Student: The target is a bacterial DUF427 domain-containing protein: MSNIRIRHKSSGLLLAEGPRGWGITPFEGNFYIARKHLMTDRFRANYLPGLCIYKFLYVWMDLHLDQGDRIRSLAWMYWLPNPLLPFIWFRVALPGTHPEIVIEEY
The starting minibinder is: NDDENGIGGKRMRFSKRIMKRALKRASKATREELARLPKYIKKARKKLYAGENMSDKEIKKLVRKMIRWVLLMFKLMLEQVYYEYFQ

A model of the two together, with the target as the first chain:
């Protein structure tokens, strides 16, 4: 069982860290992160809605950096998710190929 | 691999199959109702990107439409599962 560590590149902030699998689930090129493995206080909904017809309805989330800086819509969360996909339910998702996201597996 | 051949990938493929078949069996009126939400979400996003605020009434209306969409879609999926596996 490997572990996944996710950082914001330019700030160096740790965003998430936990076991690969149920804890931090790679899916469709992105990472769905259980709340206990996420730096939760850094992520706040910006309330922009989104729809994926297969995963259902989500909102975008901003990453809050130090000194009041923020990165708009870096993450998302399915607030009305497809019930058949429990690993996305109310989890913050981070993009796997975003230039400001560094993924380390160990 | 966990993404394509793992539990998540298998669940997504099953869900997509059920949804596509459910939509094929759905009435024209039902399909039209489901098609309205994407357009309404686009309008809401455009307004919010322009810096406009949504009133409490507008927010409640959007949330009700979103909930209706999910409940209707899930109802169709459950009916399709019952049709295929439980009669």
């Amino acid at each position: 069982m490997s572990n996944i560590r996710i950082r914001h590149k330019s700030s160096g902030l740790l965003l998430a860290e936990g076991p690969r699998g149920w804890g931090i689930t790679p899916f469709e090129g992105n990472f769905y992160i259980a709340r206990k493995h996420l730096m939760t206080d850094r992520f706040r909904a910006n309330y922009l809605p989104g729809l994926c017809i297969y995963k259902f309805l989500y909102v975008w989330m901003d990453l809050h950096l130090d000194q009041g800086d923020r990165i708009r819509s870096l993450a998302w969360m399915y607030w009305l998710p497809n019930p058949l996909l429990p690993f996305i339910w109310f989890r913050v998702a981070l993009p796997g190929t975003h230039p400001e996201i560094v993924i380390e597996e160990y | 691999n966990d993404d394509e051949n793992g539990i998540g990938g298998k669940r997504m493929r099953f869900s997509k199959r059920i949804m596509k078949r459910a939509l094929k069996r759905a009435s024209k009126a039902t399909r039209e109702e489901l098609a309205r939400l994407p357009k309404y979400i686009k309008k809401a996003r455009k307004k919010l990107y322009a810096g406009e605020n949504m009133s409490d009434k507008e927010i409640k209306k959007l949330v009700r439409k979103m909930i209706r969409w999910v409940l209707l879609m899930f109802k169709l999926m459950l009916e399709q599962v019952y049709y295929e596996y439980f009669q």

Tutor: All structures and binding changes here are computational predictions, not laboratory measurements.

Student: Are the binder mutations I to K at position 41, I to S at 67 and F to Y at 74 tolerated together?

Tutor: No, predicted affinity falls sharply. Originally, I41 rests against target P49 and G50, I67 grazes target L80, and F74 meets target P83. The variant cannot be placed reliably. Added polarity may spoil these nonpolar contacts, but no single mutation can be blamed.

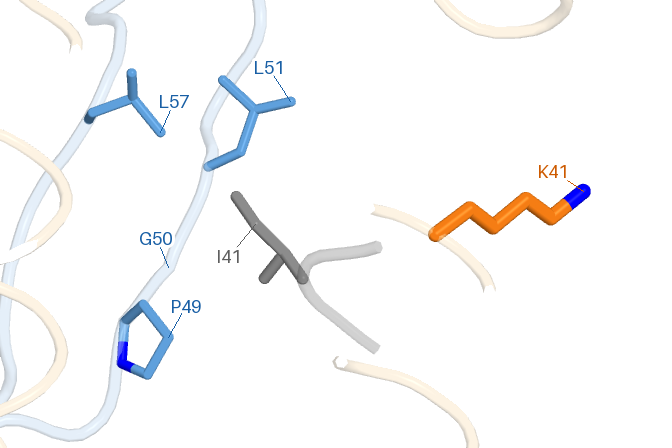
I to K at position 41, overlaid on the earlier pose, with the old side chain gray, the new orange, and target P49, G50, L51 and L57 blue. These views use one predicted model apiece and draw its polar contacts as dashes; some don't hold up in repeat predictions, and the text doesn't count them.

Student: Does the variant with R to E at position 45 lose affinity?

Tutor: Yes, it is predicted to. R45, in the second helix, touches target P49 and hydrogen-bonds to its backbone, whereas E45 lies against target L48. Glutamate cannot donate that bond, which may explain the loss.

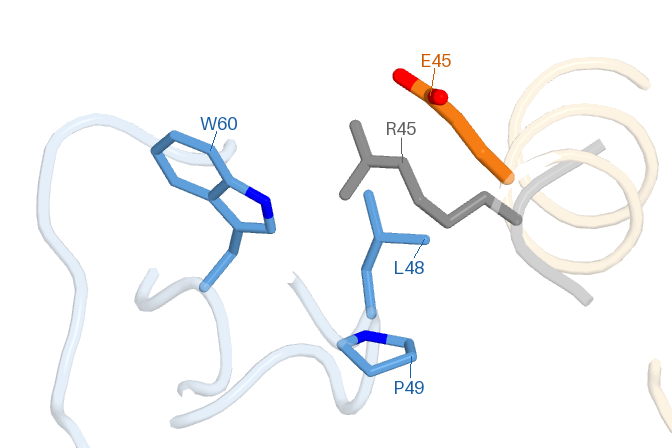
R to E at position 45, beside target L48, P49 and W60.

Student: Does M to R at position 19 leave binding increased, decreased or unchanged?

Tutor: Greatly decreased, in the prediction. M19, in the first helix, lies against target Y54 and F56, and with arginine no dependable pose emerges. A long, charged side chain probably fits poorly here.

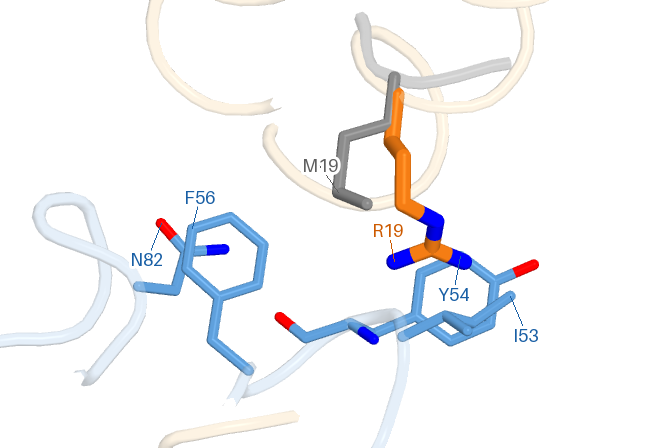
M to R at position 19, overlaid on the earlier pose, near target I53, Y54, F56 and N82.

Student: I only have budget for improvements. Does D to E at position 3 qualify?

Tutor: It doesn't; computed binding goes down. D3, in the binder's opening loop, touches target F27 and hydrogen-bonds to the backbone of target E28. Glutamate holds no lasting contact. The charge is the same, so its extra length may be responsible.

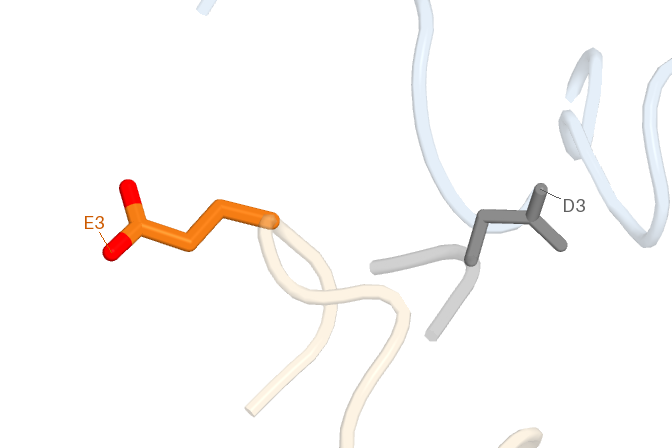
D to E at position 3, with the old binder overlaid on the new pose.

Student: Is the variant with G to V at position 9, R to I at 11 and M to V at 73 worse than the best design so far?

Tutor: Yes, it is predicted to be far worse. Position 9 still grazes target F27 and position 73 still meets target F56, but position 11 moves from target P86 to L84 and L85. Binder S15 loses target N82 and L84. Beta-branched residues may strain the helices, though their effects cannot be separated.

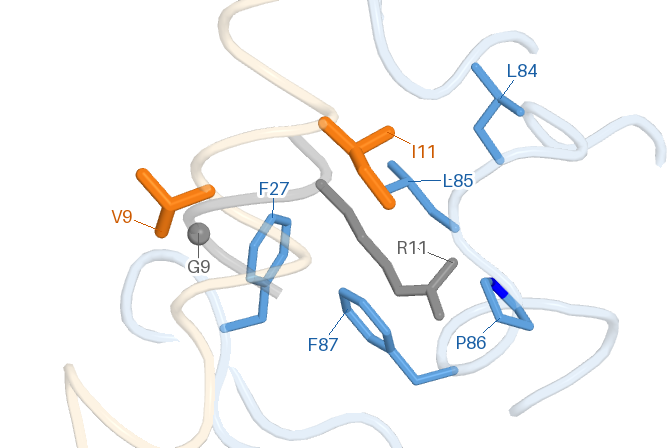
R to I at position 11 and G to V at 9, near target F27, L84, L85, P86 and F87.

Student: Tell me if combining F to W at position 14, L to A at 48 and W to R at 69 compromises binding.

Tutor: Yes, modelled binding is weaker. Position 14 keeps target L84, and binder position 48 trades target L48 for W60. W69 covers target L51, I53 and F56, while arginine finds no stable partner. Losing that hydrophobic cover is a plausible cause, though not an isolated one.

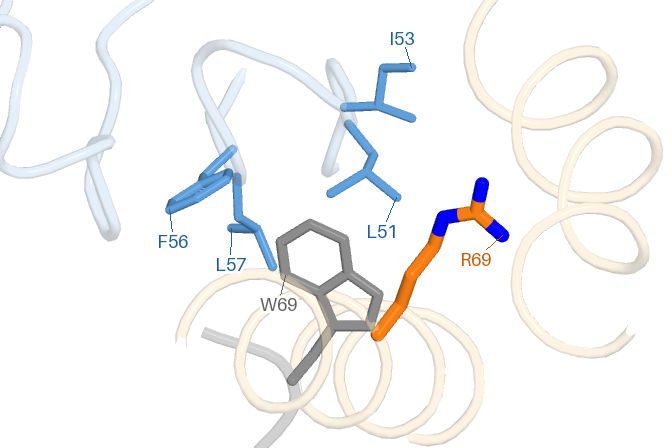
W to R at position 69, near target L51, I53, F56 and L57.

Student: Is M to Q at position 73 tolerated without loss of affinity?

Tutor: No, a large loss is predicted. Glutamine keeps methionine's contact with target F56 and adds a hydrogen bond to the backbone of target I53. However, the binder shifts, losing contacts elsewhere with target G50, F56 and L84. The new bond apparently cannot repay the disturbed packing.

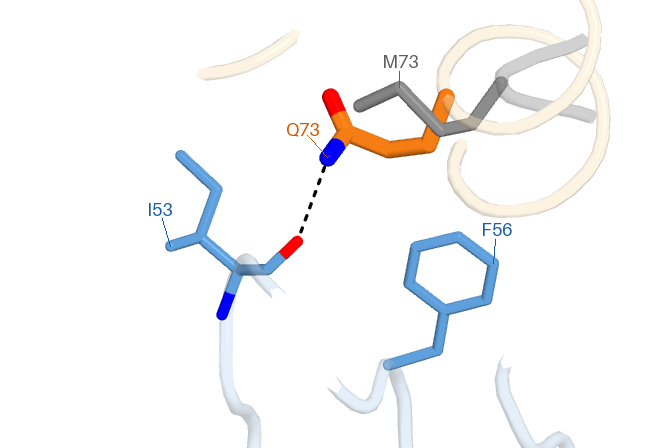
M to Q at position 73, beside target I53 and F56.

Student: Does K to L at position 16 cost affinity?

Tutor: Yes, predicted affinity drops steeply. K16 lies against target Y54, and the leucine variant has no trustworthy placement. Lysine's flexible, positively charged side chain may suit that ring better than a shorter, branched one.

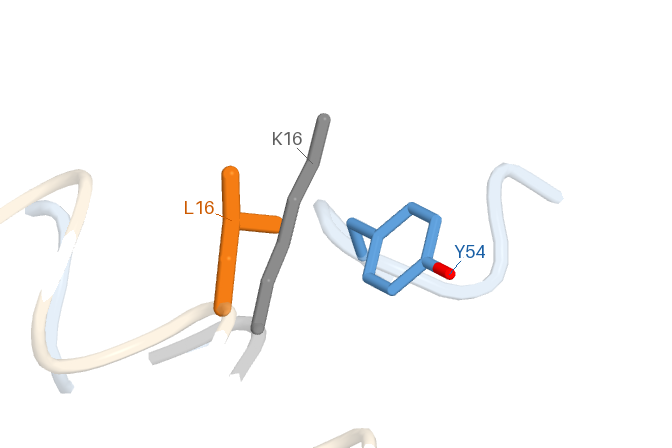
K to L at position 16, overlaid on the earlier pose, beside target Y54.

Student: How would you classify the effect of M to E at position 12?

Tutor: As a large decrease in predicted binding. M12 nestles among target F27, Y54, K55 and L85, while glutamate leaves the pose uncertain. Burying a negative charge in this largely nonpolar site is probably too costly.

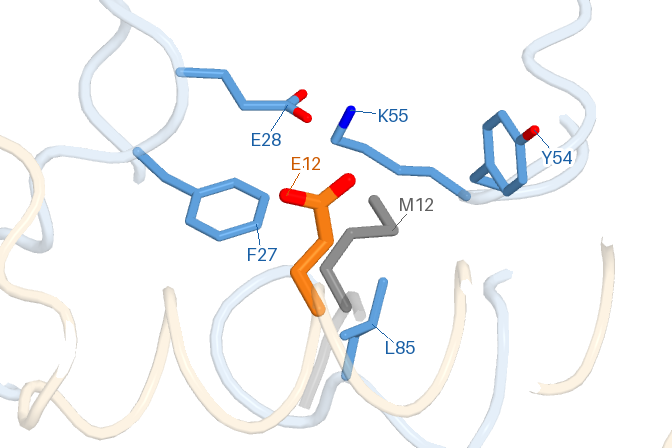
M to E at position 12, among target F27, E28, Y54, K55 and L85.

Student: Does L to F at position 78 earn a place in my budget?

Tutor: It doesn't; expected binding goes down. Neither side chain consistently reaches the target. Elsewhere in the third helix, W69 loses target I53 and V70 loses target F56, while M77 gains it. These contacts offer no clear explanation.

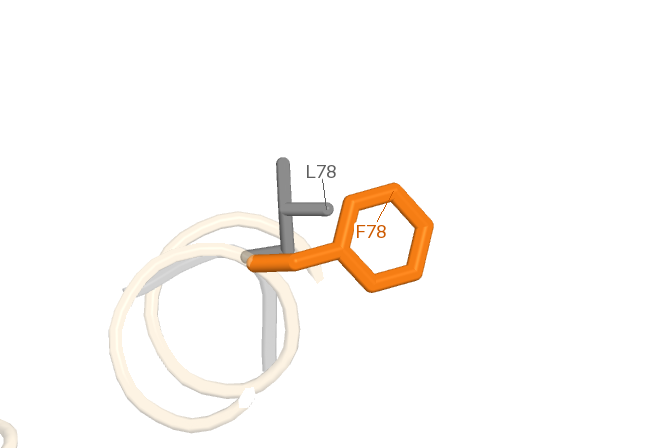
L to F at position 78 of the binder.

Student: Is P to W at position 38 worse than the best design so far?

Tutor: No, it is predicted to bind better, and is carried forward. Proline touches target L51, whereas tryptophan spans target L51 and I53. Contacts also rearrange elsewhere, with binder R11 gaining target F87 and binder M19 losing target F56. The broad ring probably covers more hydrophobic surface, and removing proline may steady the second helix.

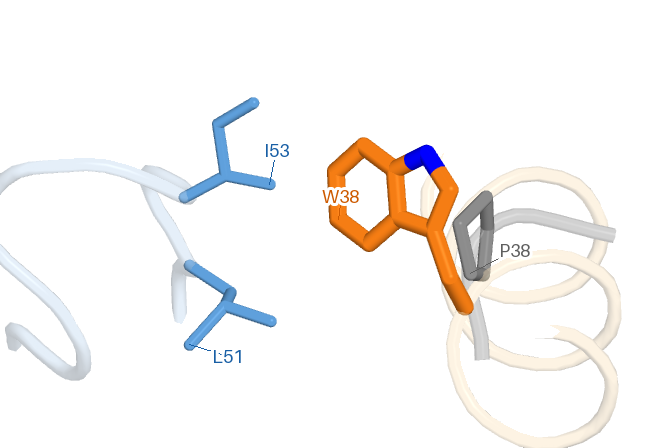
P to W at position 38, with the old binder overlaid on the new pose, beside target L51 and I53.

Student: Tell me if V to T at position 70 compromises binding.

Tutor: No, computed binding is about the same, so valine stays. Both residues touch target F56 and L80, and threonine's similar shape presumably preserves the fit.

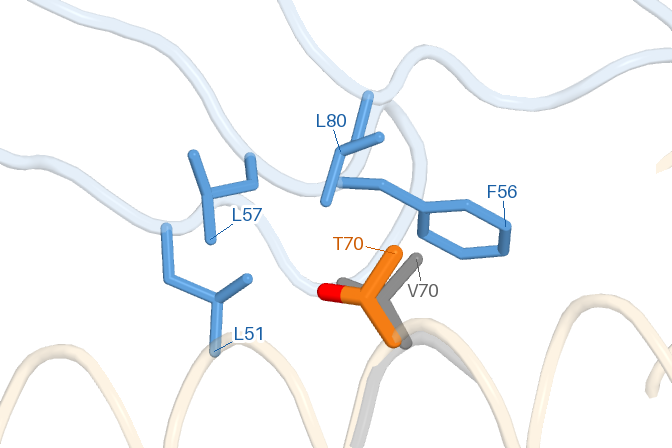
V to T at position 70, near target L51, F56, L57 and L80.

Student: Are R to L at position 11, R to Q at 45 and F to W at 74 tolerated together?

Tutor: Yes, and predicted affinity even improves, so all three join W38. L11 keeps target P86 and F87, now without a charge beside those nonpolar rings. Q45 retains the hydrogen bond that R45 by now makes to the backbone of target L51, and adds target G50. W74 keeps target P83, reaches target F56 and L80, and hydrogen-bonds to the backbone of target P81, which phenylalanine's ring cannot do. Any of the three could contribute.

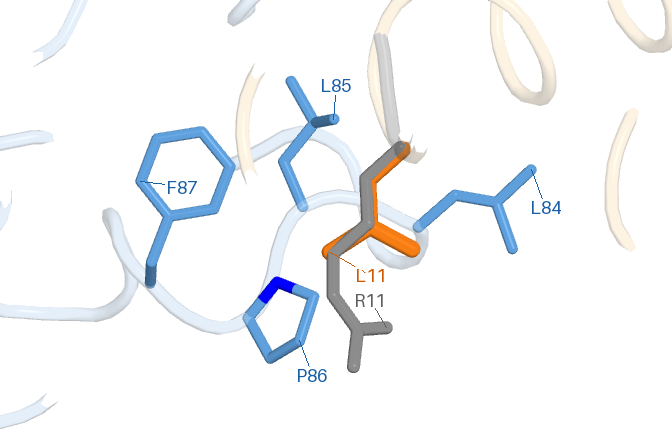
R to L at position 11, near target L84, L85, P86 and F87.

Student: Does the variant with G to F at position 8, L to Y at 11 and I to M at 18 lose affinity?

Tutor: No, modelled affinity is preserved, but the mutations are not kept. Where glycine only brushes target F27 and F87, F8 covers both, plus target G21, W22 and T25. Y11 adds target W22, and position 18 keeps target L84. Binder D3 loses its bond to target E28 but pairs with target R20. More contact does not guarantee a predicted gain.

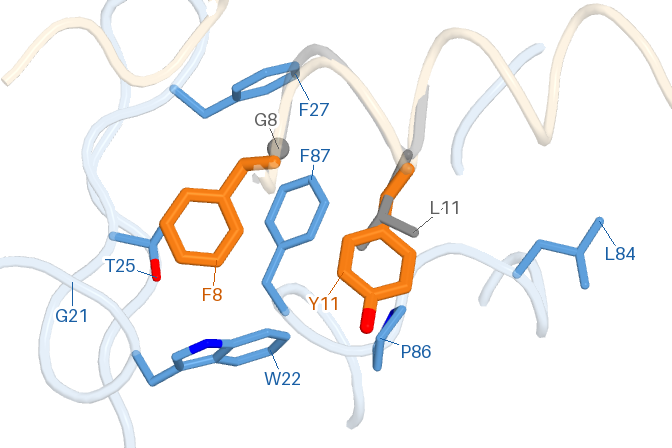
L to Y at position 11 and G to F at 8, near target W22, F27, P86 and F87.

Student: Classify the combined effect of D to I at position 3, M to Q at 19 and Q to F at 45.

Tutor: Predicted binding is greatly decreased, and the binder sits differently. Position 3 moves from target F27 and E28 to G29, position 19 from target Y54 to L51, and position 45 from target G50 and L51 to W79. Neither I3 nor F45 can make side-chain hydrogen bonds, which may matter, but the causes are entangled.

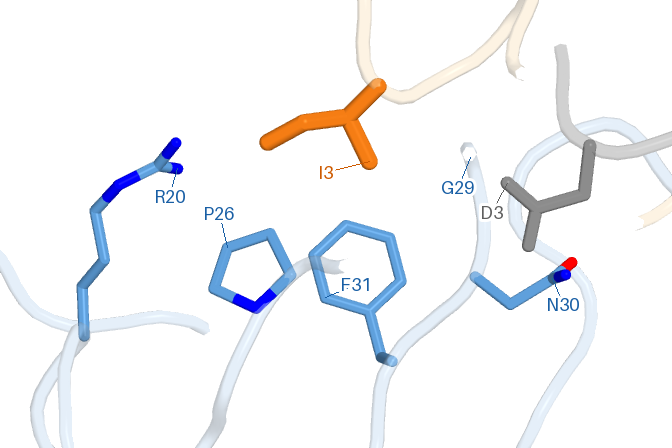
D to I at position 3, with the old binder overlaid on the new pose, near target R20, P26, G29, N30 and F31.

Student: Does N in place of M at position 19 qualify as an improvement?

Tutor: It doesn't; predicted binding is flat, and methionine stays. Asparagine gives up target Y54 without finding another partner. That contact seems dispensable in this design, so arginine's earlier harm may reflect its bulk and charge.

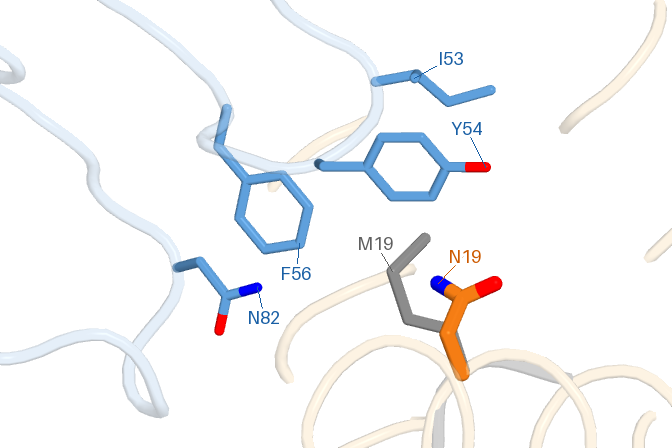
M to N at position 19, near target I53, Y54, F56 and N82.

Student: Is D to N at position 3 worse than the best design so far?

Tutor: No, they are comparable in the prediction, and aspartate stays. Asparagine loses target F27 and E28, just as glutamate does in the starting design, so those contacts alone cannot explain glutamate's penalty.

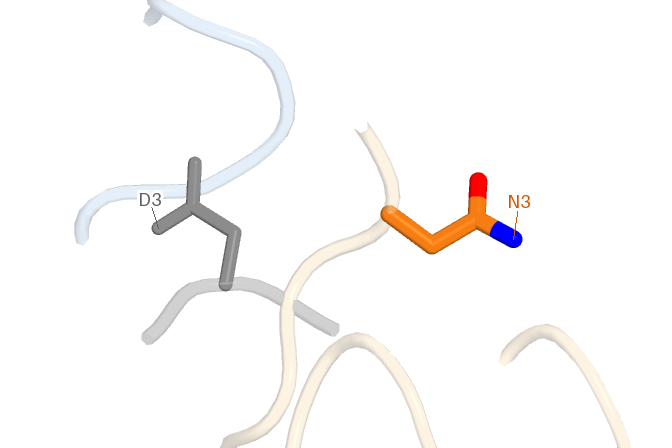
D to N at position 3, with the old binder overlaid on the new pose.

Student: Tell me if Y to A at position 49 compromises binding.

Tutor: No, expected binding is intact, though the mutation is not kept. Binder Y49 touches target L48 and W60, and hydrogen-bonds to target W60 and the backbone of target P49. Alanine loses all of this, so the contacts do not explain the tolerance.

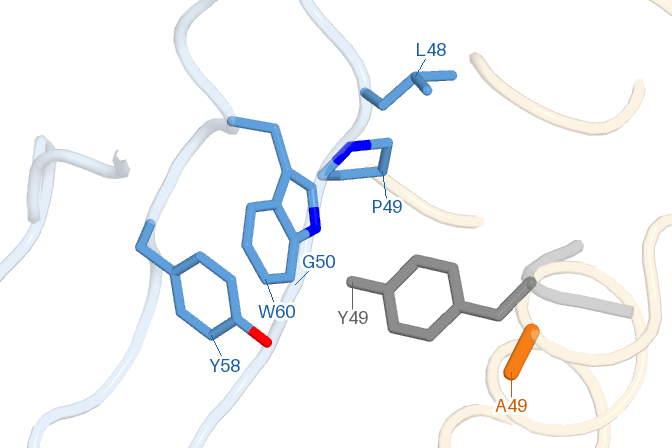
Y to A at position 49, near target L48, P49, G50, Y58 and W60.

Student: Which design is best overall?

Tutor: The one carrying L11, W38, Q45 and W74, which has a confidently modelled interface and is predicted to bind far better than the start: NDDENGIGGKLMRFSKRIMKRALKRASKATREELARLWKYIKKAQKKLYAGENMSDKEIKKLVRKMIRWVLLMWKLMLEQVYYEYFQ

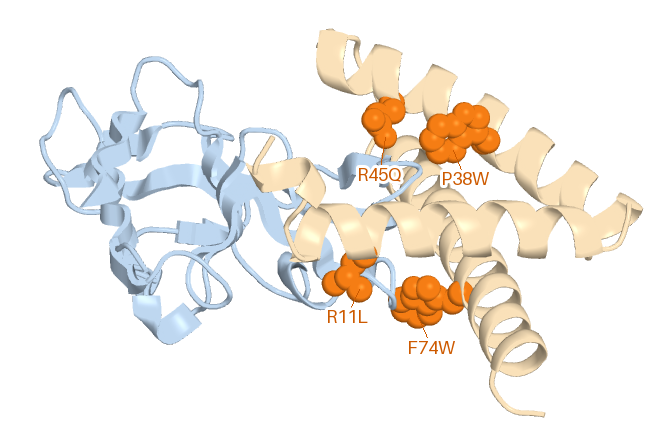
The final complex, with the target pale blue, the binder pale orange and the mutated side chains as orange spheres.

Student: What does this target want from a binder?

Tutor: The predictions favor broad hydrophobic cover: W38 and W69 over target L51 and I53, M73 on target F56, and M12 among target F27, Y54 and L85. They also favor K16 against target Y54. As a group, they favor nonpolar L11 on target P86 and F87, with hydrogen-bond donors Q45 and W74 reaching the target backbone.

They disfavor glutamate at binder positions 3, 12 and 45, leucine at 16, arginine at 19, glutamine at 73 and phenylalanine at 78. Asparagine at 3 or 19, alanine at 49 and threonine at 70 each appear tolerated, without a predicted gain.